Student: The target is a glycerol dehydrogenase/related enzyme from Rubellimicrobium thermophilum.

Target sequence: MEAHRSSRPASGADHQIAHLWEMDDLHHNGERVSHGACVAVGAMAALRMFDWLLARDLTALDPARRAAEAPTLAAKEAEIRARFGPGEIAERAIEETRAKHVEGAALQARLTRLRDIWPDLSARLRARLWPAERMANHLARAGAPVEAADIGVDPAYLHRTILKARFLRSRYTVLDLLDEVGLLDHAALAALPQTLQSKVGT

Starting nanobody: QVQLQESGGGLVQAGGSLRLSCAASGSTKYGVLLTWYRQAPGKQREWVATMADTGATNYASSVEGRFTLSRDNAKNTVYLQMNSLKPEDTAVYYCNLQGIIEEYWGQGTQVTVSS

In silico complex, binder last:
């Protein structure tokens, strides 16, 4: 049996996203947004990215080309410092990111395996995860926030938050998979309001 | 679905060595990272070392050069060889296995390094 149940609806990405809003001391209508509200909206963003990912055909990946183009650890460290600013938070995020970073031949090997197992993996994800629409209905019935705007997070802020979130913890999430396959920028757009999503395509 | 069992902890004098084991039972087909964390009393849990599913390894700067990961795929086990141990390495060491949607933790094993 498992030591702890780890079948969270959004696989930890929700908490990474929520944590950034909590670090920013997010307020809406004059009140600090609660942990639960941040996590609910984070879960919606993560599940929309999963819905988008599951519509992709990752058996079409070119692992060698992606591994050649993917950022090195040094490039990720520079991105972290740019997004978080210099200081202790950035250096901690760098160490967390080093824990899970792969590049070069190791990344190529991982992407080759991902390509090979994608039919089985995607079926597993569909069986374990709620579609985003189901979670939205659940949250709405519970009176919880559903959309980023419900907690005062505009689309640009949500997009920036998603891109930063993968650096916060060594926990591997869908954000890391999307980054490794080179699709994080596109998937992050899928978490935005529907009208913006339609302009991304595919 | 996956259970992780650590072993190999104990009491050792500074400068000594220990080898920790993390044995996984159940299917690890969808695992991506196997990670050792440690937590000293009153401190936050910190990353120690990670082995990716590809075999690639990464180490925290505080342990690099002293700690080494290896694995035995037949036993579904990852090892952490800890050499040149210091009192500051004293902690409970946790094994963690991560996939895209699941995360599993072991129960932890105590490592105590006396001066």
């Amino acid at each position: 049996m498992e030591a702890h149940r780890s079948s969270r609806p959004a696989s930890g990405a929700d908490h990474q996203i929520a944590h950034l809003w909590e670090m920013d001391d997010l307020h809406h209508n004059g009140e600090r947004v609660s942990h639960g509200a941040c996590v609910a909206v984070g879960a919606m963003a993560a599940l929309r990215m999963f819905d988008w990912l599951l519509a992709r055909d990752l058996t079409a990946l070119d692992p060698a080309r992606r591994a050649a183009e993917a950022p090195t650890l040094a490039a990720k460290e520079a991105e972290i410092r740019a997004r978080f600013g210099p200081g202790e938070i950035a250096e901690r995020a760098i160490e967390e990111t080093r824990a899970k970073h792969v590049e070069g031949a190791a990344l190529q090997a991982r992407l080759t395996r991902l390509r090979d197992i994608w039919p089985d993996l995607s079926a597993r994800l569909r069986a374990r995860l709620w579609p985003a629409e189901r979670m939205a209905n659940h949250l709405a019935r519970a009176g919880a926030p559903v959309e980023a705007a419900d907690i005062g997070v505009d689309p640009a802020y949500l997009h920036r938050t998603i891109l930063k979130a993968r650096f916060l913890r060594s926990r591997y999430t869908v954000l890391d998979l999307l980054d490794e396959v080179g699709l994080l920028d596109h998937a992050a757009l899928a978490a935005l309001p529907q009208t913006l999503q339609s302009k991304v395509g595919t | 679905q996956v259970q992780l069992q650590e072993s190999g902890g104990g009491l050792v004098q500074a400068g000594g060595s220990l080898r920790l084991s993390c044995a996984a039972s159940g299917s690890t087909k969808y695992g991506v990272l196997l990670t050792w964390y440690r937590q000293a009393p009153g401190k936050q849990r910190e990353w120690v070392a990670t082995m990716a599913d590809t075999g690639a390894t990464n180490y925290a700067s505080s342990v690099e050069g002293r700690f080494t990961l290896s694995r035995d795929n037949a036993k579904n086990t990852v090892y952490l060889q800890m050499n040149s141990l210091k009192p500051e390495d004293t902690a409970v060491y946790y094994c963690n296995l991560q996939g895209i949607i699941e995360e599993y933790w072991g129960q932890g094993t105590q490592v105590t390094v006396s001066s």

Tutor: All structures and outcomes here are computed predictions rather than measurements.

Student: Numbering sequentially along each chain, what do the nanobody substitutions L33R in CDR1 and I101L in CDR3 do?

Tutor: The modelled interface improves greatly. L33 lay against the target's K100 and Y172; R33 keeps K100 and hydrogen-bonds to the backbone of A99 and S170. L101 retains isoleucine's contacts with the target's L125, R128 and L129, but leaves S11 and F50. Neither substitution can be credited alone, and both enter the working design.

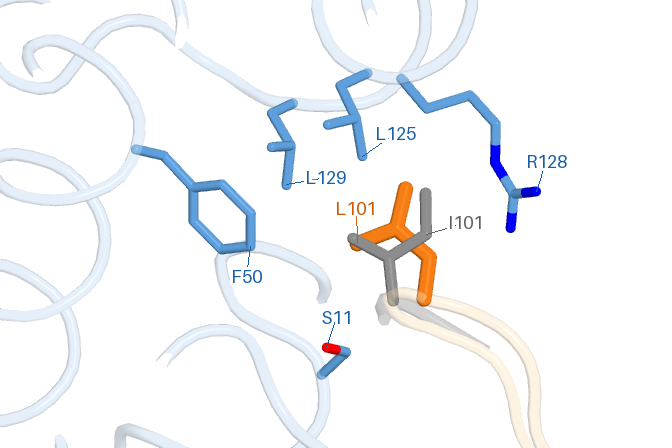
I101L beside target S11, F50, L125, R128 and L129, with the old side chain gray, the new one orange and target residues blue. Each close-up shows one of several predicted models, with close polar atoms joined by dashes; the text goes by what most predictions agree on, which may be fewer bonds.

Student: What about L101G?

Tutor: The modelled interface deteriorates sharply, and no reliable pose emerges. Glycine has no side chain to set against the target's L125, R128 and L129, and it makes the loop more flexible. This patch probably needs some bulk, so L101 stays.

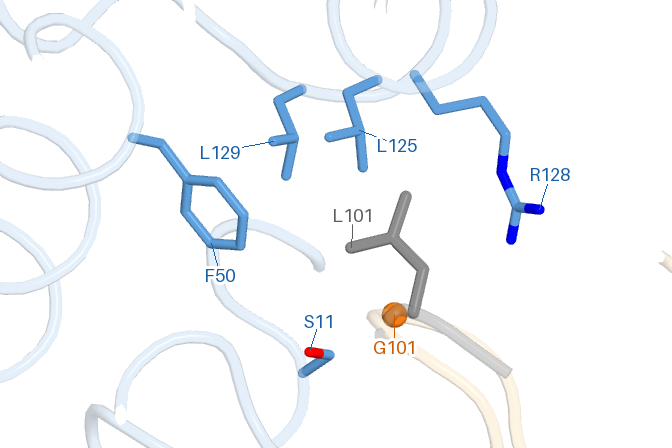
L101G laid onto the earlier design's pose, near target F50, L125, R128 and L129.

Student: And D53N in CDR2 with E103T in CDR3?

Tutor: That brings a large deterioration, with no dependable placement of the nanobody. D53 formed salt bridges with the target's R110 and R113, and E103 with its R171. Both replacements are neutral, so lost charge pairing is a plausible cause, though the pair cannot show which loss matters. Neither is kept.

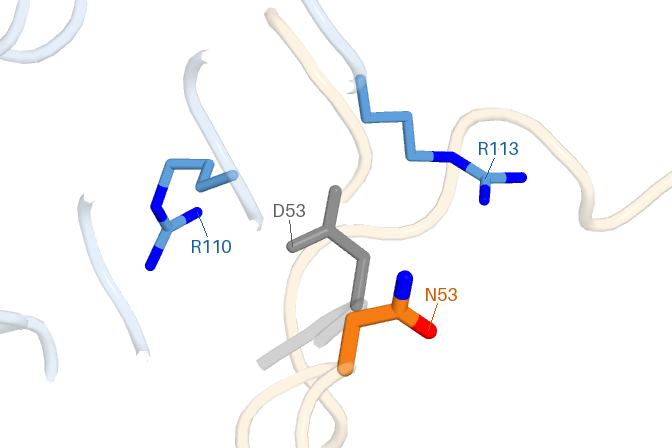
D53N with target R110 and R113.

Student: How does R33T fare?

Tutor: The modelled interface improves, and T33 joins the working design. Arginine's hydrogen bonds to the target's A99 and S170 disappear, and threonine only grazes R110. The contacts don't explain the gain, though a shorter, uncharged residue may sit more comfortably near the target's positive K100 and R110.

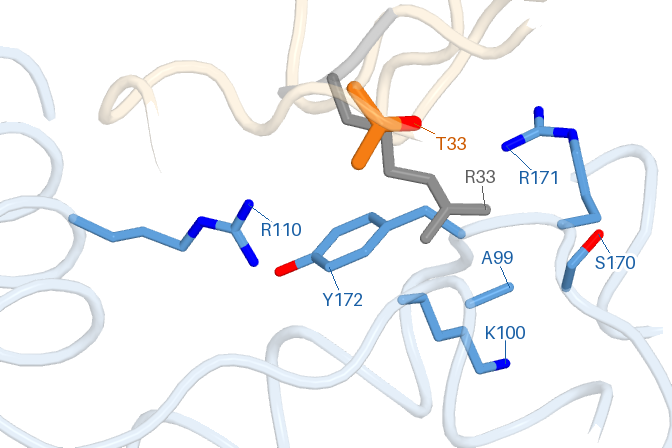
R33T among target A99, K100, R110, S170 and Y172.

Student: What happens with V32W in CDR1 and Q98E in CDR3?

Tutor: The modelled interface deteriorates badly. W32 keeps valine's contacts with the target's R110 and Y172, reaches L114 and I117, and hydrogen-bonds to Y172. E98 adds a salt bridge to the target's R171. However, the nanobody's G99 loses its backbone hydrogen bond to R171, and its L101 leaves R128 and L129. The new contacts may come at the cost of CDR3's fit, and both substitutions are dropped.

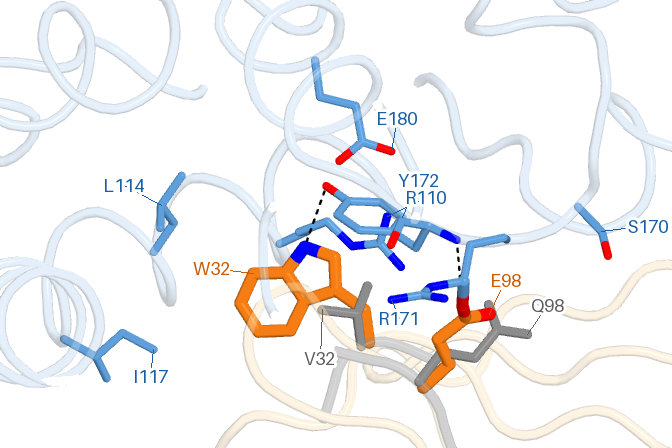
V32W and Q98E with target R110, L114, I117, R171 and Y172.

Student: What does T50L in CDR2 do?

Tutor: It causes a steep deterioration, leaving the pose uncertain. T50 rested against the target's A99 and hydrogen-bonded to its backbone. Leucine is larger and cannot make that bond; I suspect there is too little room for it. T50 remains.

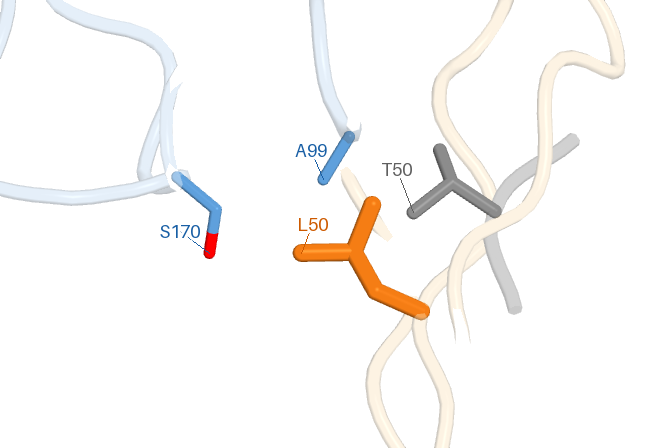
T50L beside target A99 and S170.

Student: And T54V, in the same loop?

Tutor: Here the modelled interface improves. T54 touched the target's A109 and R110, and valine touches A106 as well. Swapping a hydroxyl for a methyl preserves the shape and probably suits these helical alanines better. V54 is carried forward.

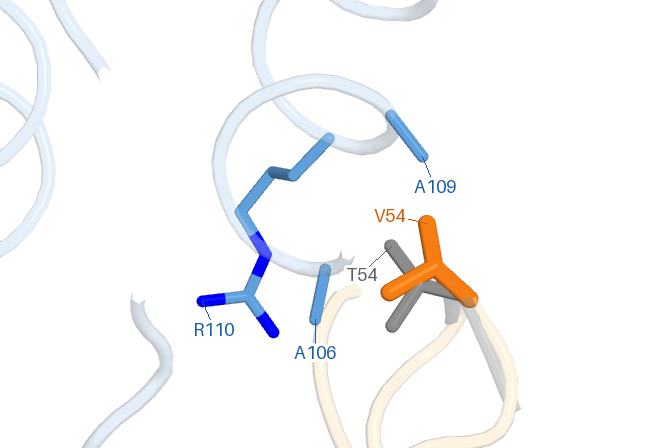
T54V with target A106, A109 and R110.

Student: What comes of Y30S in CDR1?

Tutor: The modelled interface deteriorates, so Y30 stays. Its ring lay against the target's L121 and R124, whereas serine merely brushes I117 and R124. The nanobody also loses the salt bridge from K29 to the target's D120 and the backbone hydrogen bond from V32 to R110. The ring seems to help hold the loop in place.

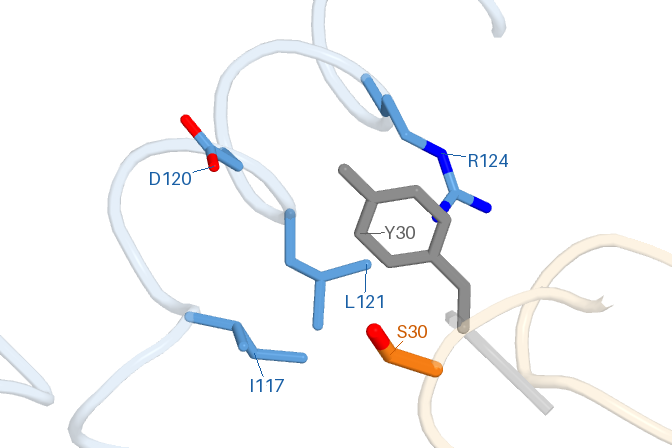
Y30S near target I117, D120, L121 and R124.

Student: How about N58D in CDR2?

Tutor: The deterioration is large, and the nanobody shifts position. N58 hydrogen-bonded to the backbone of the target's R98 and H101, while D58 finds no lasting partner. Asparagine can donate hydrogen bonds to backbone carbonyls and charged aspartate cannot, which may explain it. The working design keeps N58.

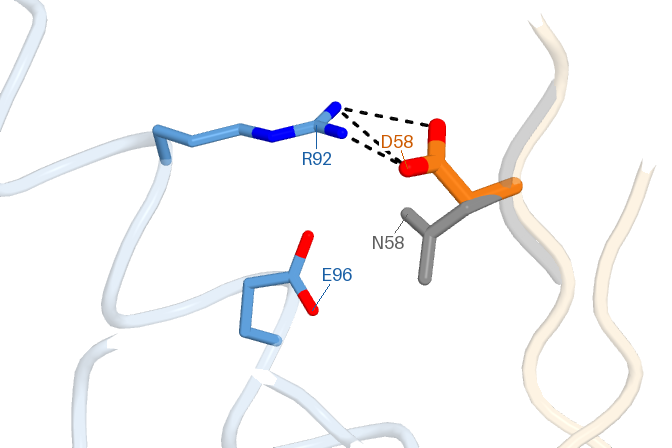
N58D with the old binder laid onto the new pose, near target R92 and E96.

Student: What about E102Y and Y104F in CDR3?

Tutor: The modelled interface is essentially unchanged. E102's salt bridges to the target's R124 and R128 vanish, and neither Y102 nor either residue at 104 makes steady contact. New contacts may compensate: the nanobody's Y30, I100 and L101 engage the target's R124, L125 and L121, respectively. The pair is not adopted.

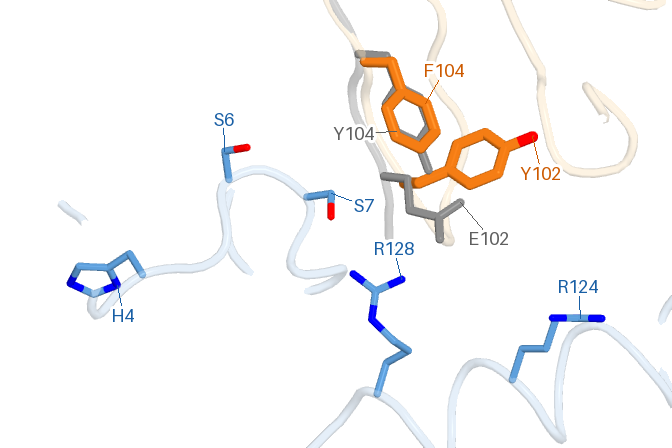
E102Y and Y104F with target H4, S6, S7, R124 and R128.

Student: And T50I with E103D?

Tutor: The modelled interface deteriorates severely, and the pose cannot be trusted. Isoleucine removes the hydroxyl that bonded to the target's A99 and adds bulk. Aspartate keeps the charge that paired with the target's R171 but has less reach. The leucine result makes position 50 the likelier culprit, without proving it. Both are discarded.

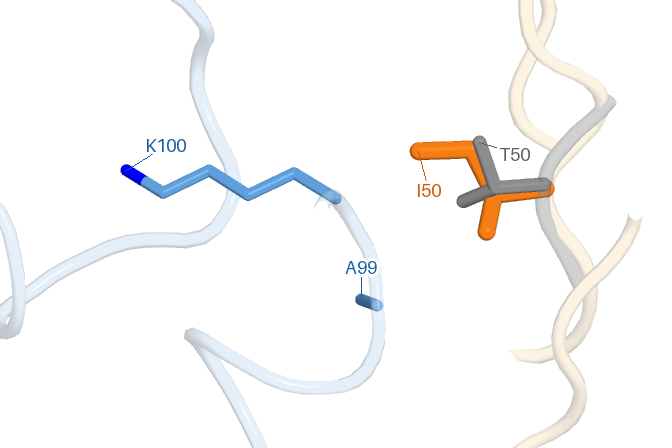
T50I beside target A99 and K100.

Student: What does T33N give?

Tutor: An improvement in the modelled interface. Where threonine only skimmed the target's R110, asparagine hydrogen-bonds to it, which may account for the gain. Elsewhere, the nanobody's S61 gains a backbone hydrogen bond to the target's E95, its I100 trades F50 for L125, and its E102 loses the salt bridge to R124. N33 enters the working design.

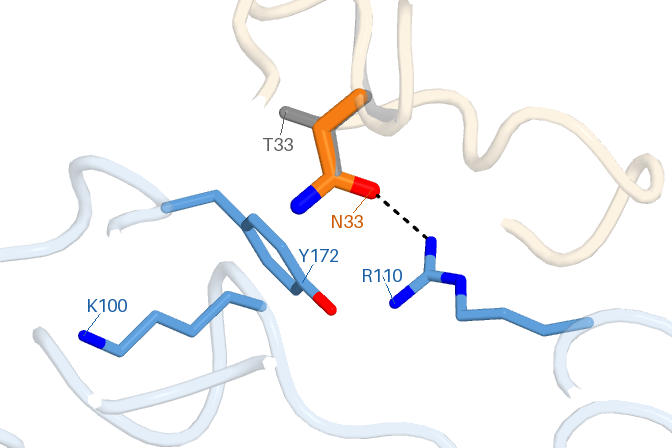
T33N with target K100, R110 and Y172.

Student: How does K29E in CDR1 turn out?

Tutor: The modelled interface stays about level. K29 had a salt bridge to the target's D120 and a backbone hydrogen bond to R113. E29 instead pairs with R128 and lies against L121 and R124, while the nanobody's Y30 moves toward the target's R113, L114 and I117. The loop apparently finds partners for either charge. K29 is retained.

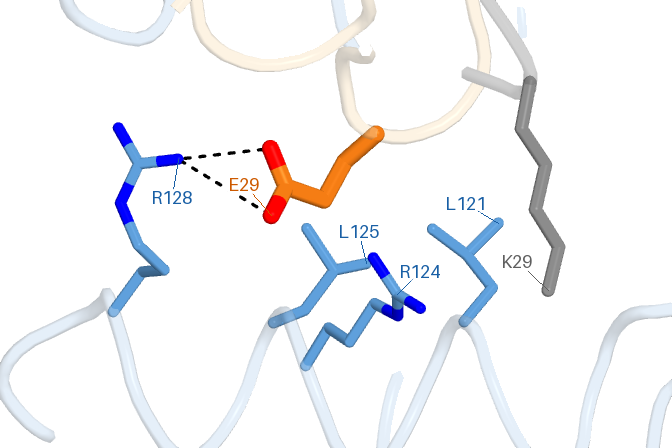
K29E with the old binder laid onto the new pose, near target L121, R124, L125 and R128.

Student: And T50G?

Tutor: There is no appreciable change in the modelled interface. The hydrogen bond to the target's A99 goes, while the nanobody's framework W47 gains one to the backbone of E95. Since glycine is tolerated, leucine's trouble was probably its size rather than the missing bond. The working design still has T50.

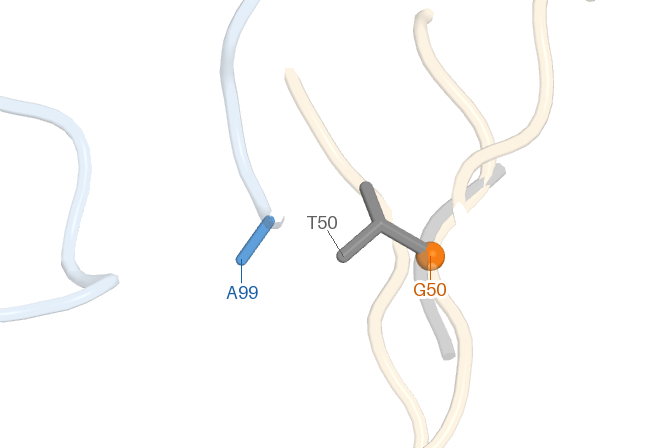
T50G beside target A99.

Student: What about G31D in CDR1 with L101Y?

Tutor: The modelled interface holds steady. G31 hardly reached the target's R113, and D31 forms a salt bridge and a backbone hydrogen bond with it. Y101 keeps leucine's contacts with the target's L125 and R128, exchanges L121 and R124 for S11 and L129, and adds backbone hydrogen bonds to S11 and R171. These bonds bring no net gain, so neither substitution is kept.

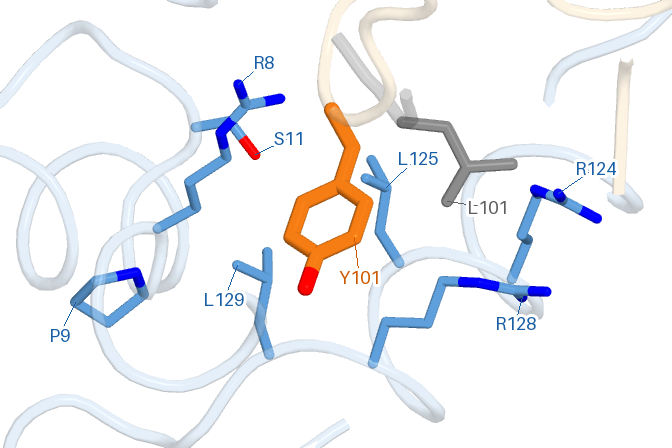
L101Y among target S11, R124, L125, R128 and L129.

Student: And A56E in CDR2 with E103I?

Tutor: The modelled interface comes out much the same, and the pair is left out. E56 rests on the target's A106, which alanine scarcely touched. I103 still lies against the target's R171 but cannot form a salt bridge. That bridge looks dispensable here, which points tentatively to D53N in the earlier pairing with E103T.

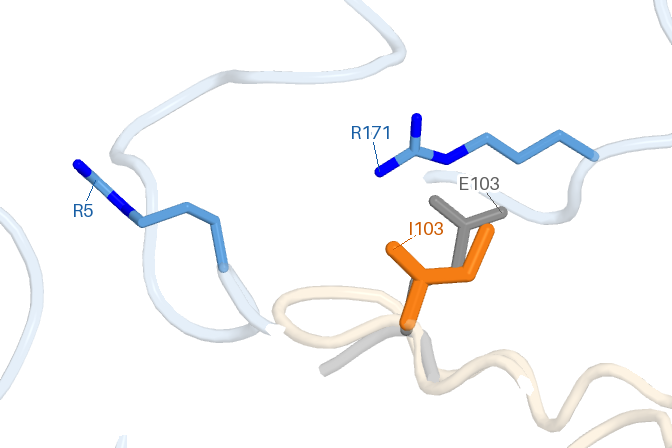
E103I with target R5 and R171.

Student: Which design is best overall?

Tutor: The one carrying L33N, T54V and I101L relative to the start. Its modelled interface is greatly improved and confidently predicted.

Final sequence: QVQLQESGGGLVQAGGSLRLSCAASGSTKYGVNLTWYRQAPGKQREWVATMADVGATNYASSVEGRFTLSRDNAKNTVYLQMNSLKPEDTAVYYCNLQGILEEYWGQGTQVTVSS

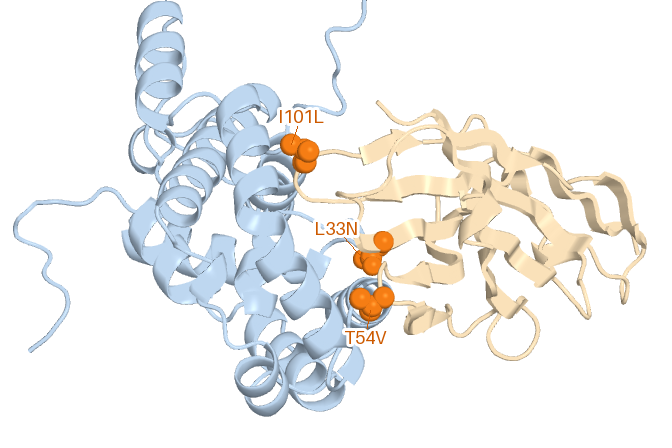
The whole final complex, with the target pale blue, the binder pale orange and side chains that differ from the start as orange spheres.

Student: What does this target want from a binder?

Tutor: The predictions favor nonpolar packing against its helices, supported by well-placed polar groups. The nanobody needs substantial side chains at 30 and 101, such as tyrosine and leucine, against the target's L121, R124, L125 and R128. Valine suits 54, beside the target's A106 and A109. The nanobody's I100 packs around the target's Y172, V174 and L177, though no design varies it.

Among the nanobody's polar residues, the predictions favor asparagine at 33 for the target's R110, asparagine at 58 for its H101 backbone, and probably aspartate at 53 for its R110 and R113. The charges at nanobody positions 29, 102 and 103 look more negotiable.

They argue against bulk at 50, aspartate at 58, shrinking 30 or 101 to a tiny residue, and combining W32 with E98. Although this surface is rich in arginine, extra acidic residues bring no predicted gain in these designs.